# Reading an antibody interface with an ESAT-6-like protein

The starting design is an antibody Fv set against the helices of an ESAT-6-like protein from Bacillota.

Target sequence: MAYFQVTSSDLRSKAGRLSDLNSQFKARASQLGEQETSLCSMWEGQAKDAFHQAFLRDRQQMDAFILLIERYIQALLEIANRYEQAENRNREIAAARKY

Starting design: VH: QVQLQQSGPRLVRPSQTLSLTCAISGDSITSSPYAWSWIRQSPSRGLEWLGRTQYKSRWNNDYAVSVKSRITVNPDTSRNQFTLQLNSVTPEDTALYYCARSNMLKFAIDIWGQGTLVTVSS VL: QSALTQPASVSGSPGQSITISCTGTSSEVGSLLFVSWYQQHPDKAPKVLLYEDSKRPSGVSSRFSGSKSGNTASLTISGLQAEDQADYHCSSLTSNFIEVFGGGTKLTVL

Binder residues carry HC (heavy chain) or LC (light chain) and are numbered sequentially along each chain; unprefixed residues belong to the target. The LC loops gather around Leu67, while the HC loops cover Glu70, Gln74 and Leu77. Salt bridges reach Asp20, Glu70 and Arg71. Nothing here was made or measured: structures and outcomes alike are computed.

## HC S32R and HC P33V

Q: HC Ser32 rests against Leu77, and HC Pro33 grazes Gln74 and Glu78. What do arginine and valine do here?

A: Predicted affinity is lower, and no reliable pose emerges. Arginine may crowd the helix, or the loop may need proline's rigidity.

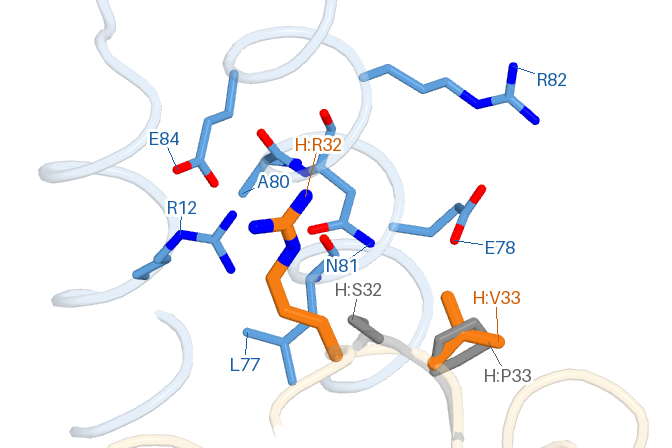
HC S32R and P33V overlaid on the earlier pose, with old side chains gray, new ones orange and target residues, including Leu77 and Glu78, blue. Each close-up shows one of several predicted models, with close polar atoms joined by dashes; a bond that most other predictions lack is treated as absent in the text.

## HC Q54Y and LC S95H

Q: HC Gln54 hydrogen-bonds to Gln74, and LC Ser95 to Asp63. How do aromatic replacements fare?

A: The variant underperforms in silico and cannot be placed with confidence. The rings may not fit where those bonds formed.

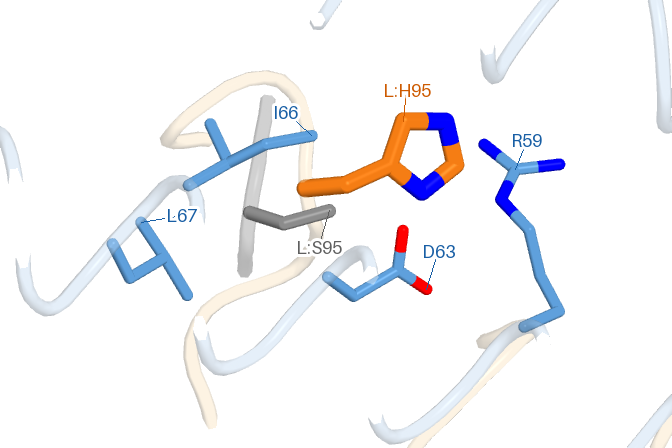
LC S95H near Asp63 and Ile66.

## HC P33R and HC L105D

Q: HC Pro33 skims Gln74 and Glu78, while HC Leu105 lies against Gln74 and Ala75. What happens when both become charged?

A: The pair is predicted to be neutral. HC Arg33 forms a salt bridge with Glu78, and HC Asp105 a backbone hydrogen bond with Arg71. Losses elsewhere, including HC Arg58's bridge to Asp20, may cancel these gains.

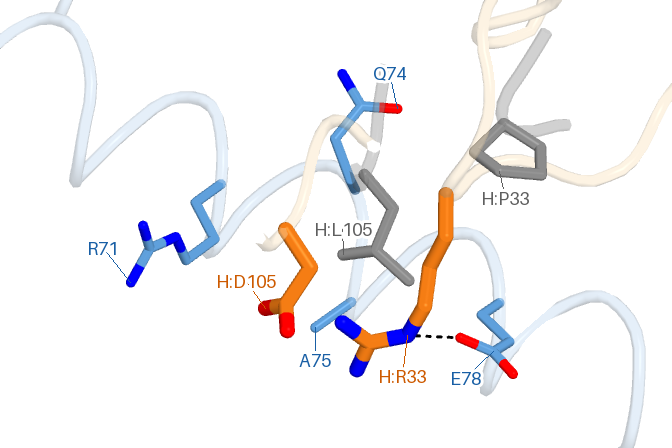
HC P33R and L105D with Arg71, Gln74 and Glu78.

## LC F97L

Q: LC Phe97 contacts Ile66, Leu67 and Glu70. How does leucine compare?

A: Predicted affinity is higher, making this the best design so far. LC Leu97 keeps only the Glu70 contact, while HC Phe107 gains one with Arg71. The smaller side chain may let neighbouring loops settle better.

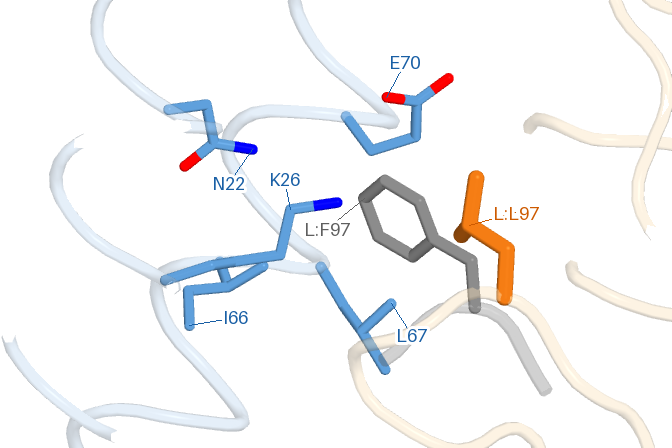
LC F97L beside Ile66, Leu67 and Glu70.

## HC F107Y

Q: HC Phe107 now leans on Arg71. What does adding a hydroxyl do?

A: The swap is predicted to destabilize the complex. HC Tyr107 only brushes Leu67, Glu70 and Arg71, and LC Ser95 loses contact with Ile66. The hydroxyl probably displaces the ring.

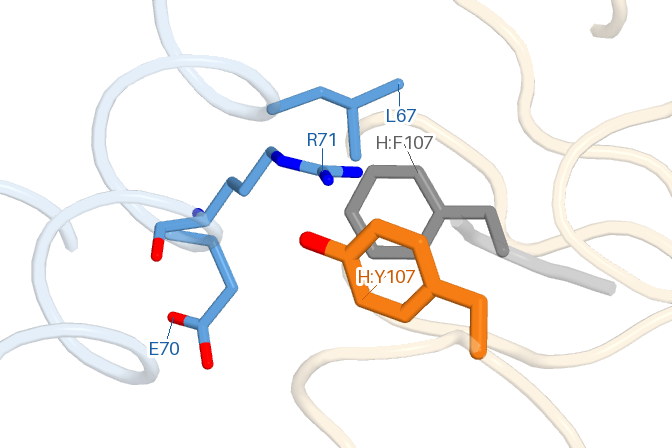
HC F107Y with Leu67, Glu70 and Arg71.

## LC L93I

Q: LC Leu93 sits against Leu67. Does its branching matter?

A: Predicted affinity is about the same, and leucine stays. LC Ile93 touches Leu67 only lightly, suggesting some tolerance in hydrophobic shape.

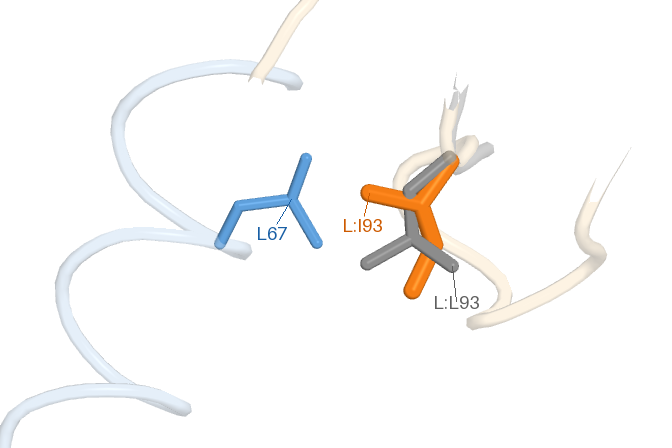
LC L93I next to Leu67.

## HC Q54N and LC L97F

Q: HC Gln54 bonds to Gln74, and LC Leu97 contacts Glu70. What follows from shortening the amide and restoring phenylalanine?

A: This variant comes out behind in the prediction. HC Asn54 hydrogen-bonds to Glu70 instead, and LC Phe97 regains Ile66 and Leu67. Undoing the earlier swap could explain the drop, so asparagine's effect is unclear.

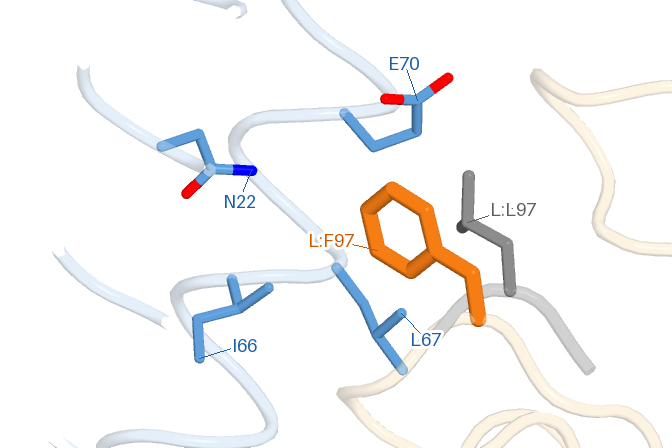
LC L97F among Ile66, Leu67 and Glu70.

## HC S32A and HC M104G

Q: In the best design so far, HC Ser32 hydrogen-bonds to Asn81 and HC Met104 lies against Gln74. What does trimming both do?

A: The variant outperforms in silico, and both swaps carry forward. HC Ala32 nestles against Leu77, HC Gly104 hardly reaches Gln74, and HC Leu105 adds contact with Glu78. A methyl group plausibly suits hydrophobic Leu77, though neither swap can take sole credit.

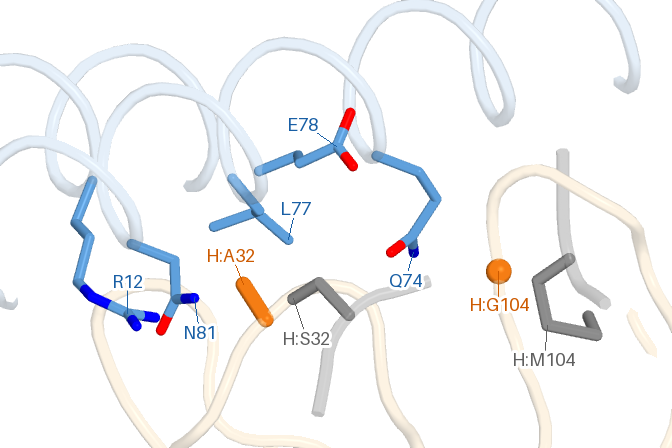
HC S32A and M104G with Gln74, Leu77 and Asn81.

## HC L105Q

Q: HC Leu105 spans Gln74, Ala75 and Glu78. How does glutamine fare there?

A: Predicted affinity is lower. HC Gln105 retains Gln74 and Ala75 but loses Glu78. Burying an amide without a new hydrogen bond may be costly.

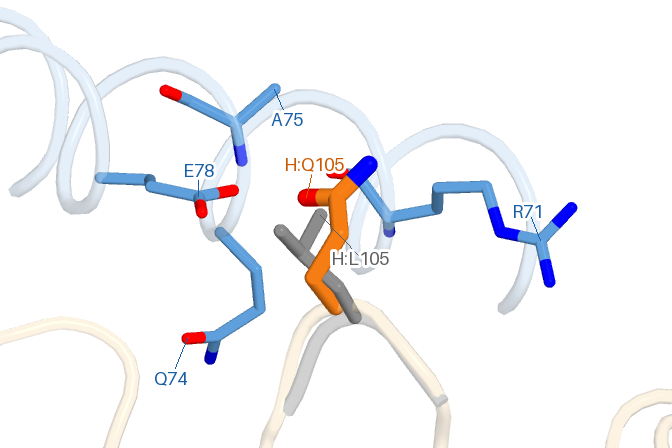
HC L105Q facing Gln74, Ala75 and Glu78.

## HC F107D and LC L93D

Q: HC Phe107 covers Glu70 and Arg71, and LC Leu93 meets Leu67. What if both become aspartate?

A: The pair is predicted to be deleterious. HC Asp107 just grazes Arg71, LC Asp93 has no lasting contact, and LC Glu52 loses its bridge to Arg71. Short acids probably suit neither hydrophobic Leu67 nor acidic Glu70.

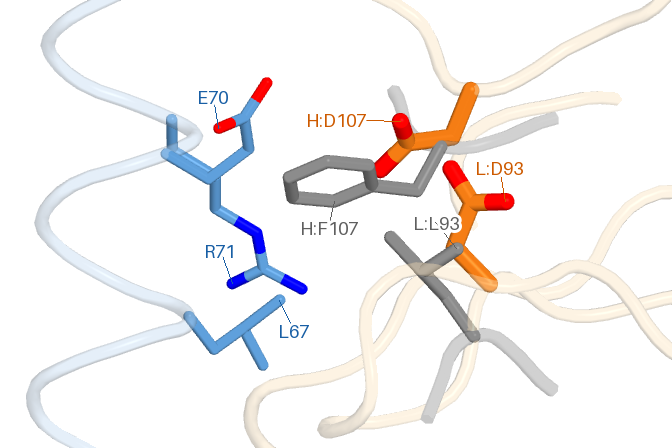
HC F107D and LC L93D with Leu67, Glu70 and Arg71.

## HC G104H and LC F34W

Q: HC Gly104 skims Gln74, while LC Phe34 rests on Leu67 and Arg71. What does extra bulk bring?

A: Predicted affinity is far lower. HC His104 contacts Gln74, LC Trp34 keeps both partners, and HC Leu105 loses Glu78. These modest changes do not explain so large a drop.

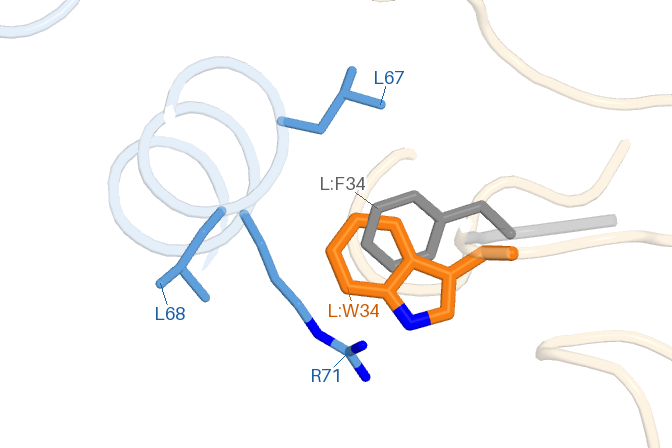
LC F34W beside Leu67, Leu68 and Arg71.

## HC A32Y and LC S95D

Q: HC Ala32 touches Leu77; LC Ser95 bonds to Asp63 and contacts Ile66. How do tyrosine and aspartate compare?

A: They come out far behind in the prediction, without a dependable pose. Tyrosine may be too large, and aspartate may repel Asp63.

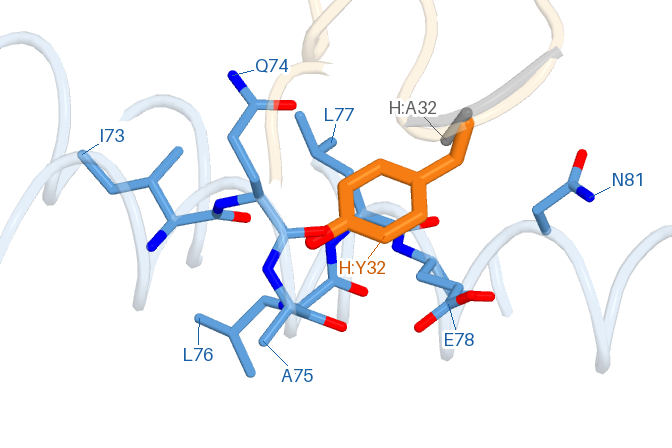
HC A32Y overlaid on the earlier pose, near Gln74, Leu77 and Asn81.

## HC P33S and HC G104D

Q: HC Pro33 and HC Gly104 both brush Gln74. What happens with serine and aspartate?

A: The swaps are predicted to destabilize the complex greatly, leaving its arrangement uncertain. A looser loop, or added negative charge near Glu70 and Glu78, could be responsible.

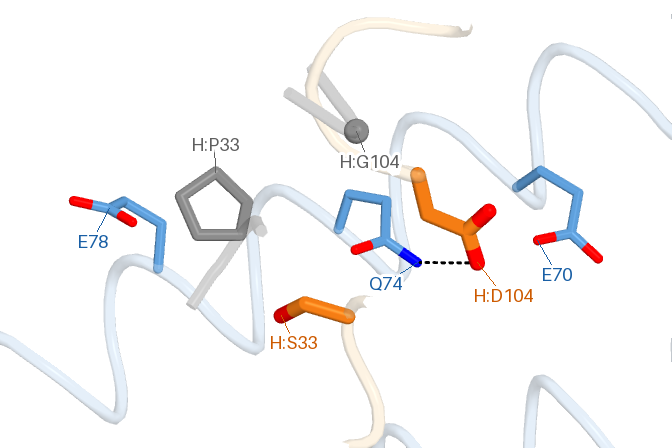
HC P33S and G104D with Glu70, Gln74 and Glu78.

## HC F107Y and LC E52W

Q: HC Phe107 contacts Glu70 and Arg71, and LC Glu52 pairs with Arg71. What do tyrosine and tryptophan do together?

A: The variant underperforms badly in silico, and no trustworthy pose results. HC F107Y was already unfavorable alone; removing the salt bridge likely adds to the cost.

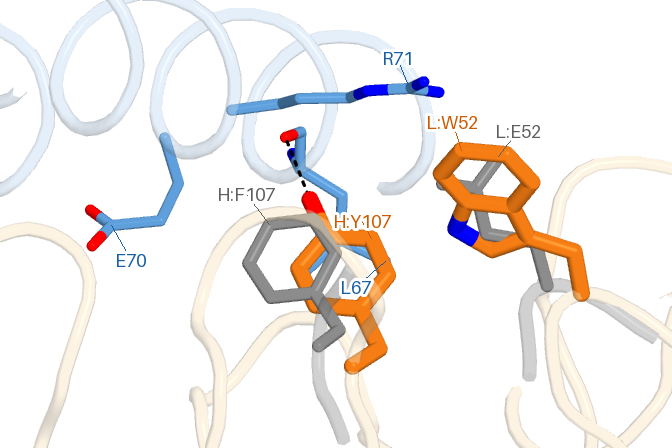
HC F107Y and LC E52W around Leu67, Glu70 and Arg71.

## HC Y34I and HC G104M

Q: HC Tyr34 makes no consistent target contact, and HC Gly104 scarcely meets Gln74. How do isoleucine and a restored methionine fare?

A: The pair is predicted to be beneficial and is kept. HC Met104 and HC Pro33 both settle against Gln74, while HC Leu105 trades Glu78 for Arg71. HC Ile34 also lacks steady contact, so any contribution is probably indirect, perhaps through loop shape.

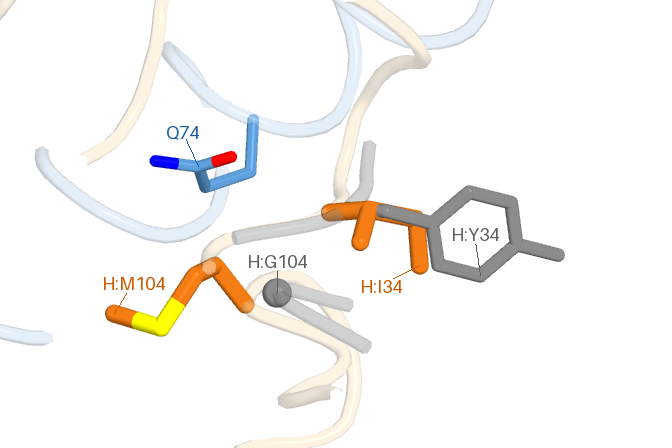
HC Y34I and G104M with Gln74.

## HC Q54S and LC L97G

Q: HC Gln54 bonds to Gln74, and LC Leu97 rests against Glu70. What does shrinking both do?

A: Predicted affinity is much lower, and the binder's placement is unresolved. Serine may be too short to reach Gln74, while glycine offers no side chain to Glu70.

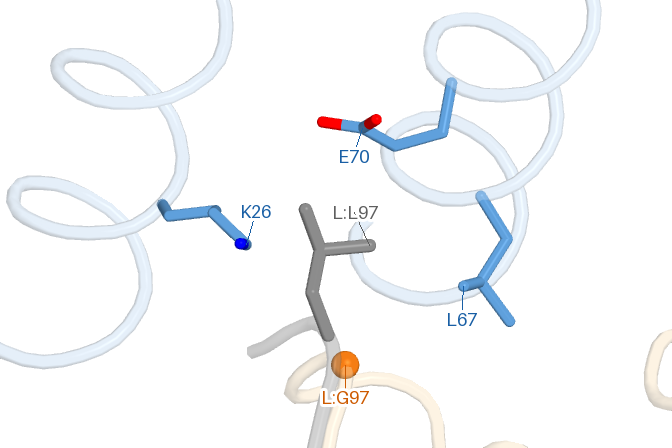
LC L97G near Lys26, Leu67 and Glu70.

## HC P33L and HC S57D

Q: HC Pro33 now lies against Gln74 and Glu78, while HC Ser57 grazes Arg12, Ser13 and Gly16. What do leucine and aspartate change?

A: The variant comes out far behind in the prediction, with no convincing pose. Leucine may disturb proline's fit, but the two effects cannot be separated.

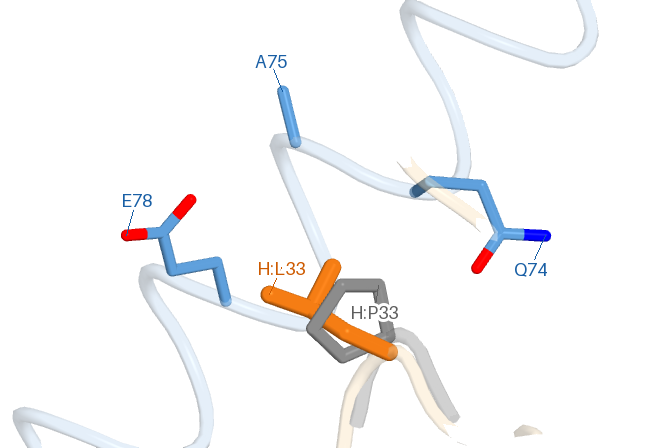
HC P33L beside Gln74, Ala75 and Glu78.

## HC S32A, HC Y34I and LC F97L together

The best design overall carries these swaps, with HC Met104 restored. It comes out far ahead of the start in the prediction, and its interface is modelled with moderate confidence.

Final design: VH: QVQLQQSGPRLVRPSQTLSLTCAISGDSITSAPIAWSWIRQSPSRGLEWLGRTQYKSRWNNDYAVSVKSRITVNPDTSRNQFTLQLNSVTPEDTALYYCARSNMLKFAIDIWGQGTLVTVSS VL: QSALTQPASVSGSPGQSITISCTGTSSEVGSLLFVSWYQQHPDKAPKVLLYEDSKRPSGVSSRFSGSKSGNTASLTISGLQAEDQADYHCSSLTSNLIEVFGGGTKLTVL

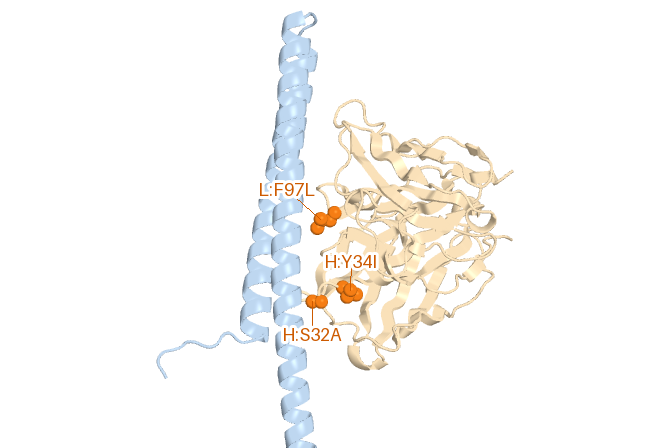
The final complex, with the target pale blue, the binder pale orange and side chains that differ from the start as orange spheres.

## What this target wants

The predictions favor moderately sized hydrophobic side chains along the helix from Leu67 to Ala75. LC Leu33 and LC Leu93 cover Leu67, LC Leu97 and HC Phe107 meet Glu70, LC Phe34 meets Arg71, and HC Met104 and HC Leu105 cover Gln74. Single swaps give the clearest preferences: leucine over phenylalanine at LC 97, phenylalanine over tyrosine at HC 107, and leucine over glutamine at HC 105. Paired swaps suggest keeping HC 32 small beside Leu77.

Around this core, the favored designs retain matched polar partners: HC Gln54 with Gln74, LC Ser95 with Asp63, LC Glu52 with Arg71, HC Lys56 with Glu70, and HC Arg58 with Asp20.

On the weaker evidence of paired swaps, the predictions argue against bulky replacements at HC 32, HC 54, LC 34 and LC 52, and against new aspartates, which were at best neutral. A side chain that touches more of the target is not necessarily predicted to bind better.